# Reading a minibinder's interface with ribosomal protein uL24

The target is the bacterial large ribosomal subunit protein uL24.

Target sequence: MAGLKRIRKNDEVIVIAGRDRGKRGRVTLVDAERNRVVIEGVNLVKRHTKPNPQKQVQGGIVEQEAAIHASNVMLVDPVSGKRTRVGMRTESDGRKVRVSRRKDGGVIDK

Starting minibinder sequence: EERIEVSLDVMADLLDNADNIVMSPEDHAVHDSLAVFYANSDDLPELSDAQRAAFERLMRKVAALR

Predicted complex (target, then binder):
């Protein structure tokens, strides 16, 4: 399953590699074209913002969540509370739902 | 030195315990590569001799937690 269909807005995820490894958060934005996601509280960067009086923006240094590549992120299975790889299952009513590939996991989509 | 098989279960075990072990920068880089591979592929990675040595050091540290 490609990373784009694996991760959706509002999913609970955990970073598995790099500087932010071990951090968890909710996905706030999915950039499907670049296969990147923004996660609440993850990959905070400092930006120098220039003043813009027309938009009432004060200059200075702010912290903003920057996108990270979706390959560095795994979903958190709601049943086990642990990171999980994702599969798909077709329900008896024809709906396709994401499921945990963990033996102790459950259905991710309700 | 003891050879540890690379499998999906072994890589998952490493990932579950990574925060509980101390990693050198070299071993950390190998861990991150394996984590990304595990998350995005059903295949097993091919490791260089250096990567395998790092993997085995990491797995010995994981085993020591038990």
């Amino acid at each position: 399953m490609a990373g784009l269909k694996r991760i959706r807005k509002n999913d609970e995820v955990i970073v598995i590699a790099g500087r932010d490894r071990g951090k968890r958060g909710r996905v706030t934005l999915v950039d499907a074209e670049r296969n990147r996601v923004v996660i609440e509280g993850v990959n905070l960067v400092k930006r120098h913002t220039k003043p813009n009086p027309q938009k009432q923006v004060q200059g200075g240094i702010v912290e903003q969540e920057a996108a990270i590549h979706a390959s560095n992120v795994m979903l958190v299975d709601p049943v086990s509370g642990k990171r999980t790889r994702v599969g798909m299952r077709t329900e008896s009513d024809g709906r396709k739902v994401r499921v945990s590939r963990r033996k102790d996991g459950g259905v991710i989509d309700k | 030195e003891e050879r540890i098989e690379v499998s999906l279960d072994v890589m998952a075990d490493l990932l579950d315990n990574a925060d509980n072990i101390v990693m050198s920068p070299e071993d950390h880089a190998v861990h991150d590569s394996l984590a990304v591979f595990y998350a995005n592929s059903d295949d097993l990675p091919e490791l260089s001799d250096a990567q395998r040595a790092a993997f085995e050091r990491l797995m010995r540290k994981v085993a020591a937690l038990r």

Every structure and binding effect described here is inferred by computation, and none has been measured.

## The surface around target M74, R85 and I16

With Y38W in place, the binder is predicted to bind far less readily than the starting design. Binder Y38, in helix 2, rests against target M74 and R85, and its backbone hydrogen-bonds to R85. The tryptophan version yields no reliable pose, perhaps because the larger ring does not fit. The starting design remains the template, the best design so far and the basis of the next candidate.

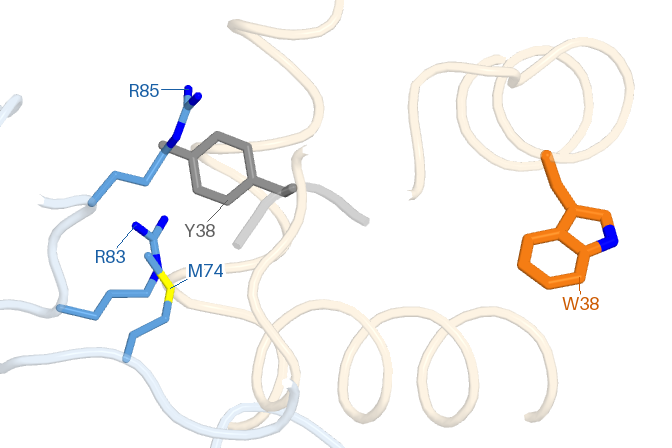
Y38W laid onto the template's pose near target M74, R83 and R85, with the old side chain in gray, the new one in orange and target residues in blue. Each close-up shows one of several predicted models, with close polar atoms joined by dashes; the discussion ignores those that don't recur across predictions.

In comparison to the template, the binder carrying L15M shows a large loss of predicted affinity. Binder L15, in helix 1, only grazes target R83, yet with methionine the complex cannot be modelled with confidence. So light a contact does not explain the loss.

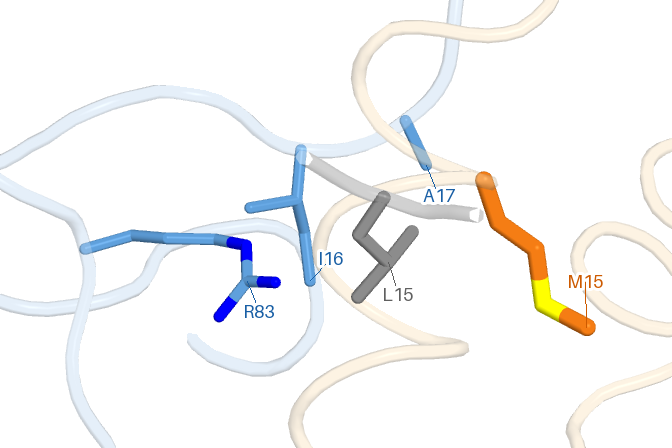
L15M laid onto the template's pose, with target I16, A17 and R83.

Where A35Y is made, computed affinity drops steeply. The methyl group of binder A35, in helix 2, sits against target I16, and the tyrosine version finds no dependable placement. Alanine lets a helix approach a surface closely, and an aromatic ring probably needs more room than this spot offers.

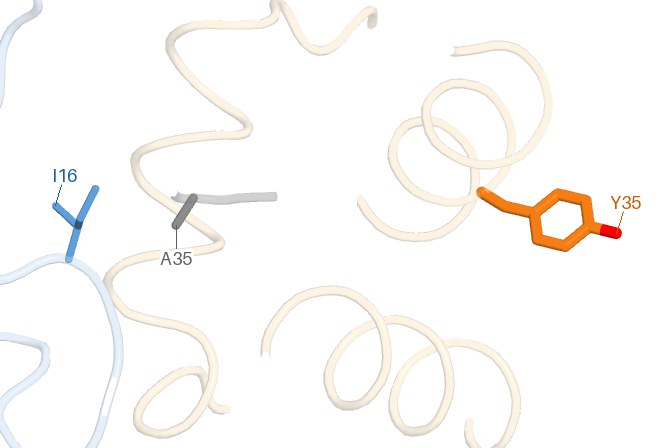
A35Y superimposed on the template's pose beside target I16.

The D32V/V36N variant, set against the template, is predicted to be a far weaker binder. In helix 2, binder D32 lies against target A17 and hydrogen-bonds to the backbone of G18, while binder V36 brushes target I16, A17, S71 and N72. The variant's pose is uncertain. Valine cannot form aspartate's side-chain hydrogen bonds, and asparagine makes a nonpolar position polar, so either substitution could be responsible.

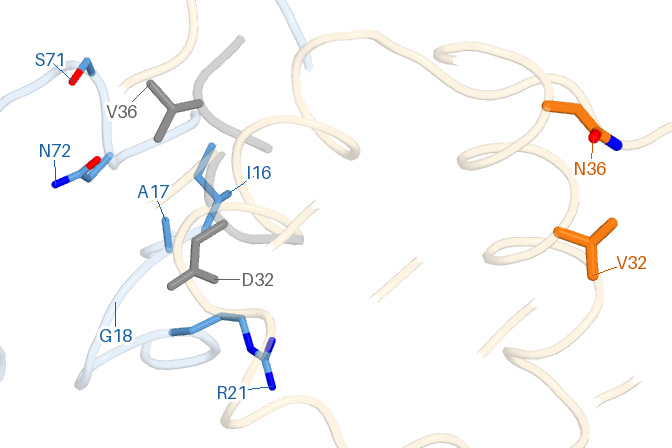
D32V/V36N laid onto the template's pose among target I16, A17, G18, R21, S71 and N72.

## The basic patch at target R85, R101 and R102

Given A12Y, the binder is expected to bind about as before. Binder A12, in helix 1, has no lasting contact with the target. Tyrosine reaches target T84 and R102 and hydrogen-bonds to the backbone of R85, but binder Y38 loses its packing against target M74. The gain and loss may cancel, and the template keeps alanine.

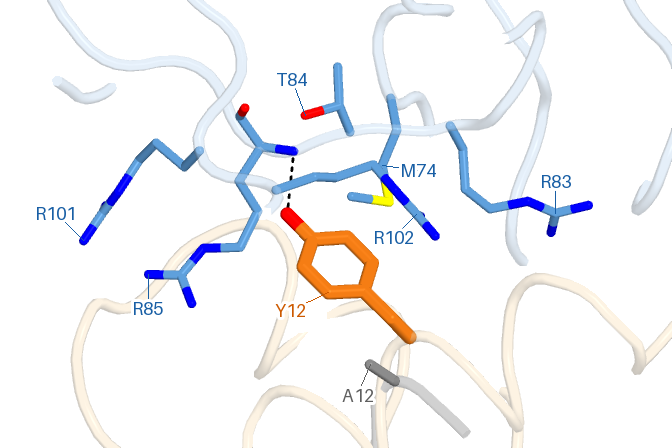
A12Y with target M74, R83, T84, R85, R101 and R102.

Compared with the template, the candidate carrying L8M/D42A shows a large loss of modelled affinity. Binder L8, in helix 1, only skims target R85, whereas binder D42, in the loop after helix 2, forms salt bridges with target R85 and R101. No trustworthy pose emerges for the variant. Losing a negative charge beside these arginines is a plausible cause, though a contribution from L8M cannot be excluded.

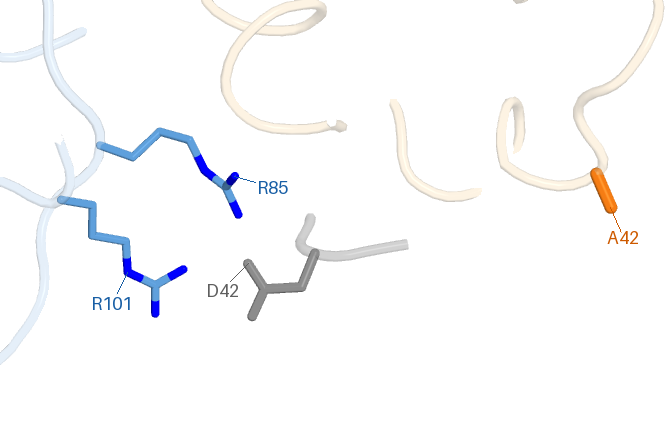
D42A laid onto the template's pose beside target R85 and R101.

## Helix 2 and the target's stretch from I16 to R21

Where H31F is made, predicted affinity is essentially preserved, and the template stays as it is. Binder H31 leans on target R21, and phenylalanine does the same. Flat rings pack well against arginine, so either ring may serve here.

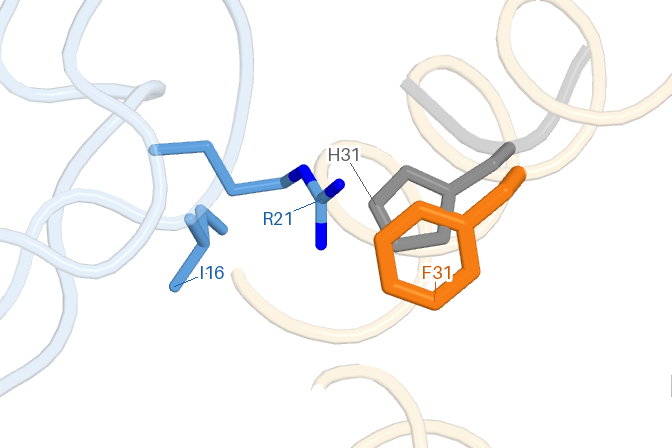
H31F beside target I16 and R21.

The H28E variant, set against the template, is a stronger binder by prediction. Binder H28, in helix 2, hydrogen-bonds to target R21, and glutamate turns that contact into a salt bridge. A full negative charge probably complements arginine better than a mostly neutral histidine does. H28E is carried forward in the new template.

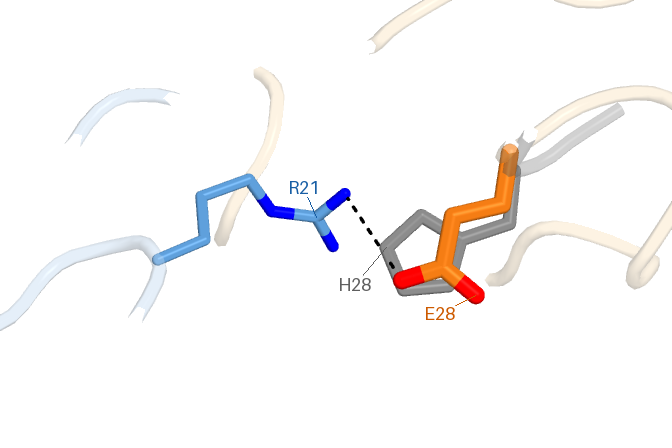
H28E beside target R21.

With A35T, the binder is now predicted to bind less readily. Threonine touches target I16 just as alanine does, so the contacts alone show no cause. Together with A35Y, the result suggests a tight space in which a small addition costs something and a large one costs much more.

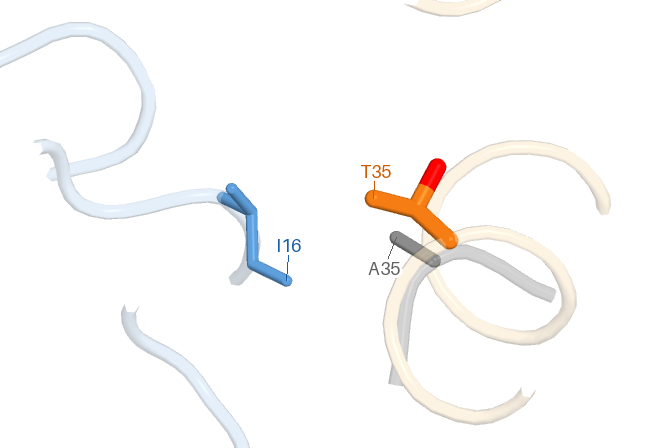
A35T next to target I16.

Relative to the template, the binder carrying D32V/N40Y shows a severe loss of computed affinity. Binder D32 now has a salt bridge to target R21 alongside its contacts with A17 and G18. Binder N40 hydrogen-bonds to target R6 and to the backbone of S71, against which it also packs. The variant has no convincing pose. Both candidates containing D32V fare badly, which casts suspicion on it, but neither tests it alone.

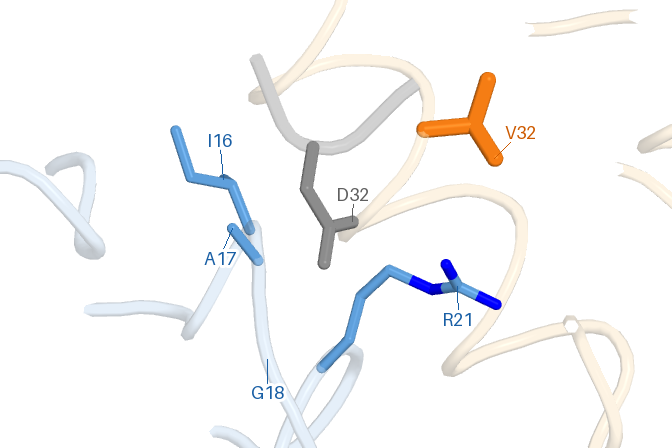
D32V laid onto the template's pose near target I16, A17, G18 and R21.

## Around target R83

Where L15F is made, modelled affinity holds about level. In this template, binder L15 lies against target R83, while the phenylalanine version hydrogen-bonds to R83 through its backbone instead. The ring gains no steady contact of its own, and the substitution is not kept.

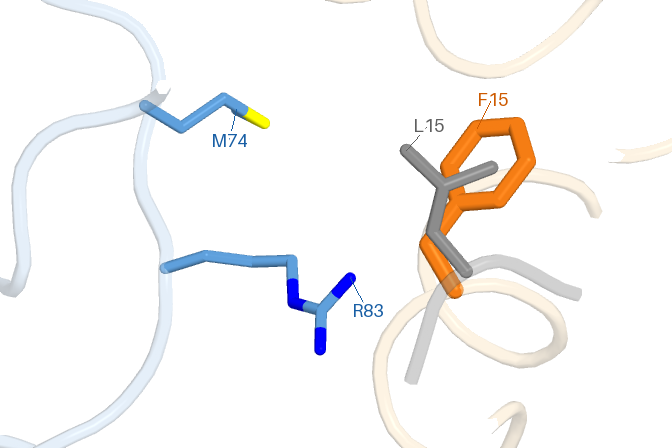
L15F with target M74 and R83.

Set against the template, the D19S/Y38L variant is expected to be a weaker binder. Binder D19, in helix 1, only brushes target R21 and G22, while binder Y38 presses against target M74 and R85. Leucine may cover that surface less well than a flat ring, but the variant's pose is unreliable, and D19S also removes a charge near an arginine.

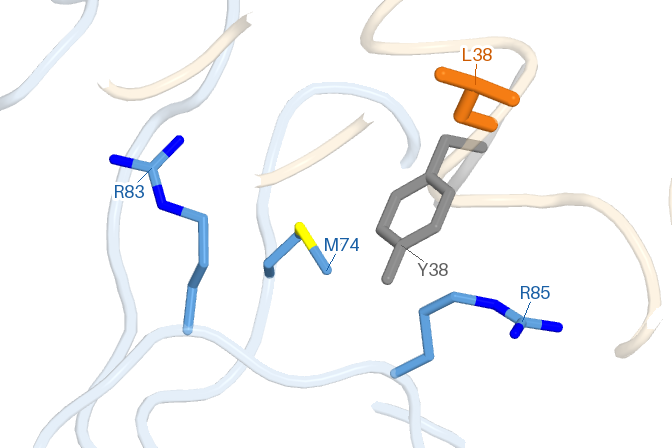
Y38L with target M74, R83 and R85.

Carrying L15V, the binder is predicted to bind far more readily. Leucine's packing against target R83 gives way to a hydrogen bond from the binder's backbone, and binder H31 stops packing against target R21. Phenylalanine makes the same hydrogen bond without a gain, so that bond does not explain the result. The shorter valine may let helix 1 settle more comfortably. L15V joins H28E in the template.

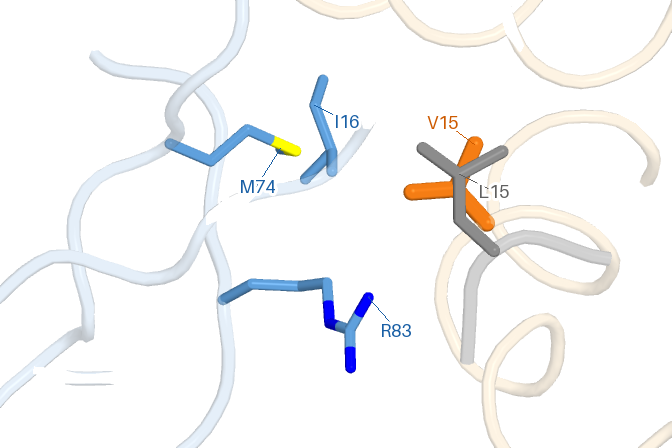
L15V with target I16, M74 and R83.

## Helix 1 beside target T84, R85 and R102

In comparison to this template, the binder carrying A12Y shows a loss of predicted affinity. Alanine still has no steady partner, and tyrosine now packs against and hydrogen-bonds to target R102, without its earlier contacts to T84 and R85. The ring may sit less well in this background, and added contacts evidently do not guarantee a better prediction.

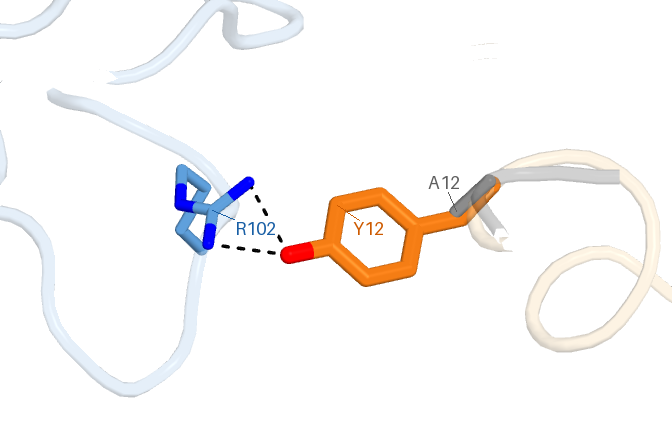
A12Y beside target R102.

Where L8D/A12Y is made, computed affinity climbs. Binder position 8 goes from grazing target R85 to forming a salt bridge with it. Binder Y12, unlike alanine, nestles against target T84, R85 and R102 and hydrogen-bonds to the R85 backbone. Elsewhere, binder D9 gains a salt bridge to target K103, binder D16 gains one to target R83, and binder V15 packs against R83 too. Binder Y38 gives up its packing with target M74, and binder D42 its salt bridge with target R85.

Since A12Y alone is unfavorable on the same template, L8D makes the difference, perhaps by holding target R85 where the ring can use it. Its effect without the tyrosine is untested. Both substitutions enter the template.

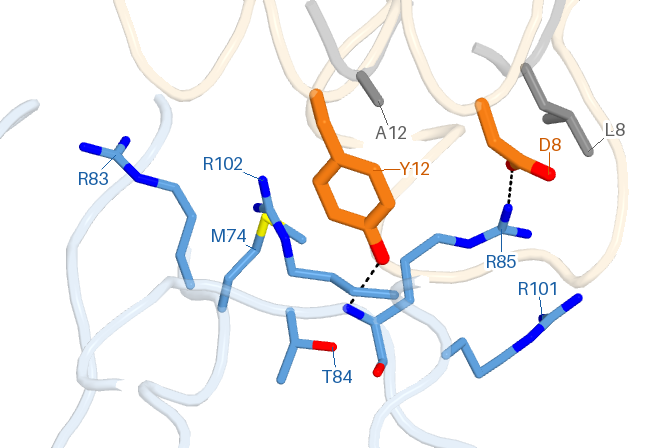
L8D/A12Y with target M74, R83, T84, R85, R101 and R102.

The Y12E variant, set against the new template, is a weaker binder in the model. Glutamate makes only glancing contact with target R101 and R102, giving up tyrosine's packing and its hydrogen bond. Binder D16 and D32 also lose salt bridges to target R83 and R21, respectively, and binder Y38 loses a hydrogen bond to target R85. Even among arginines, charge seems unable to replace a well-seated ring.

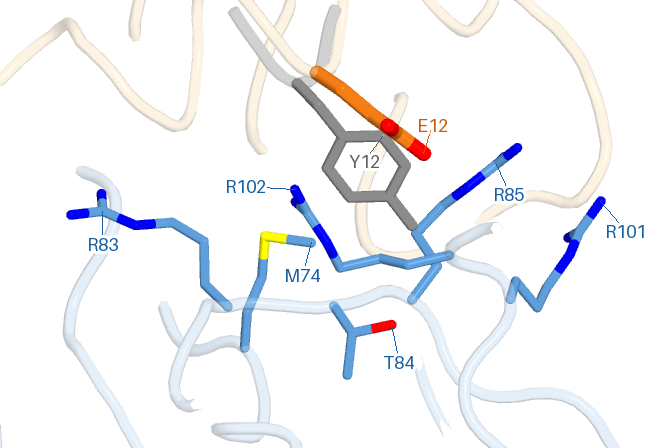
Y12E with target M74, R83, T84, R85, R101 and R102.

## The surface spanning target S71, I16 and R83

With V36A, the binder is expected to bind less readily. Binder V36 rests on target S71 in the template, whereas alanine only skims I16, S71 and N72. Trimming the side chain probably leaves this part of helix 2 loosely packed.

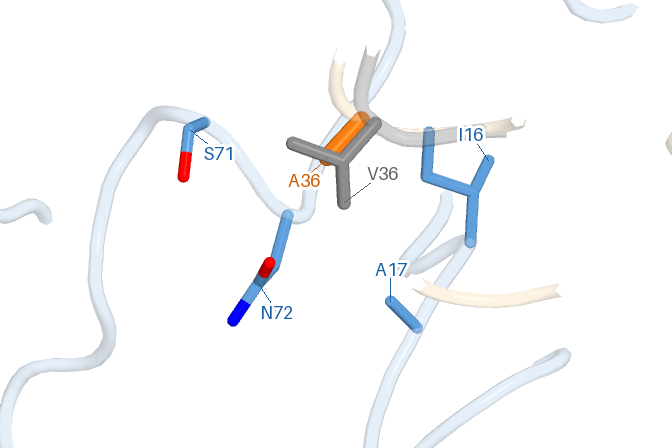
V36A with target I16, A17, S71 and N72.

Compared with the template, the candidate carrying H31N shows a loss of computed affinity. Histidine and asparagine both make only faint contact with target I16 and R21, so the local contacts explain little. Binder A35 gains packing against target I16, while binder D16 loses its salt bridge to target R83. Since phenylalanine is tolerated on an earlier template, a ring here may help position the binder.

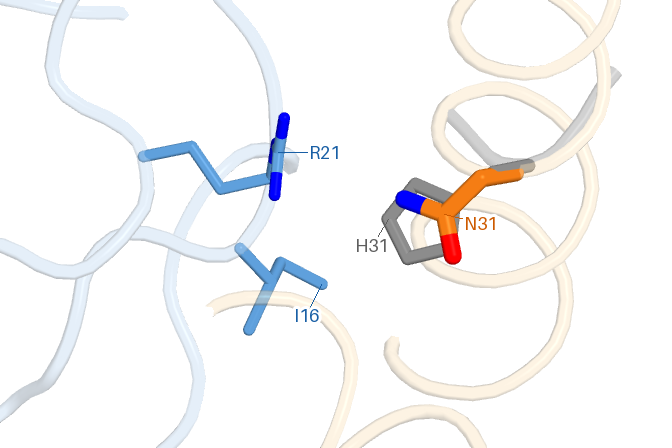
H31N beside target I16 and R21.

Where V15Y/A35E is made, predicted affinity falls sharply. Binder Y15 still packs against target R83 but lacks valine's backbone hydrogen bond. Binder E35 presses on target I16 and R83 and forms a salt bridge with R83, where alanine only grazes I16. Binder D16 and D19 lose their own salt bridges to R83, with D16 turning to target K82, and binder Y12 stops packing against target R85. The new glutamate may compete for R83, or the added bulk may crowd the interface, and the two substitutions cannot be judged separately.

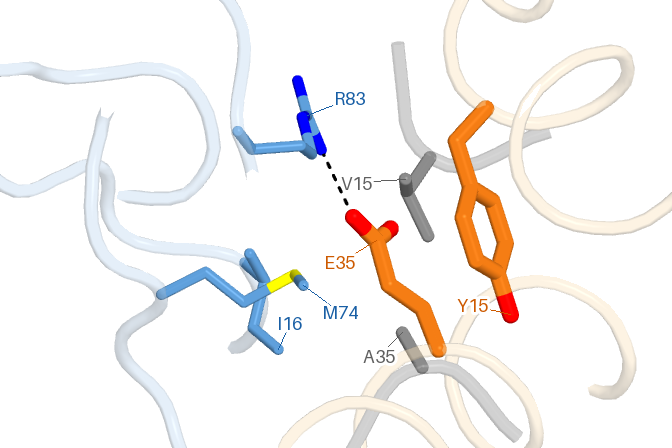
V15Y/A35E with target I16, M74 and R83.

## The whole interface

The best design carries L8D/A12Y/L15V/H28E. It is predicted to bind far more strongly than the starting design, and its interface is modelled with confidence.

Final sequence: EERIEVSDDVMYDLVDNADNIVMSPEDEAVHDSLAVFYANSDDLPELSDAQRAAFERLMRKVAALR

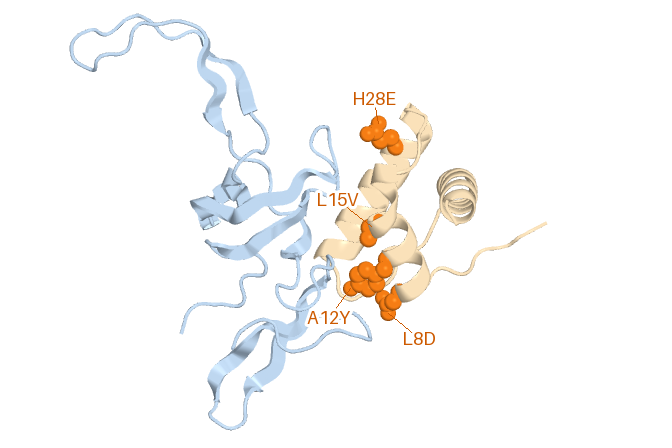
The final complex, with the target in pale blue, the binder in pale orange and the side chains that differ from the start as orange spheres.

The predictions favor acidic side chains placed to meet this target's basic ones. In helix 1, binder D8 pairs with target R85, D9 with K103, D16 with R83 and R102, and D19 with R21 and R83. Binder E28 and D32 both pair with target R21, and binder D42 with target R101. The evidence is most direct for E28, and for D8 alongside Y12.

Between the charges, the predictions favor a close fit. On the binder, that means valine at 15 against target R83, alanine at 35 near target I16, and valine at 36 against target S71. Tyrosine suits binder position 38, beside target R85, and position 12 when D8 accompanies it, while histidine or phenylalanine appears acceptable at 31. Binder N40 adds hydrogen bonds to target R6 and S71, and the backbone of the following loop holds target R85, though neither feature is tested alone.

The changes to avoid, by prediction, are extra bulk at binder position 35, tryptophan at 38, methionine at 15, alanine at 36, asparagine at 31 and glutamate in place of Y12. Removing binder D32 or D42 also looks risky, although each is changed only alongside another residue. A new contact seems worth having only when it outweighs what it disturbs elsewhere in the interface.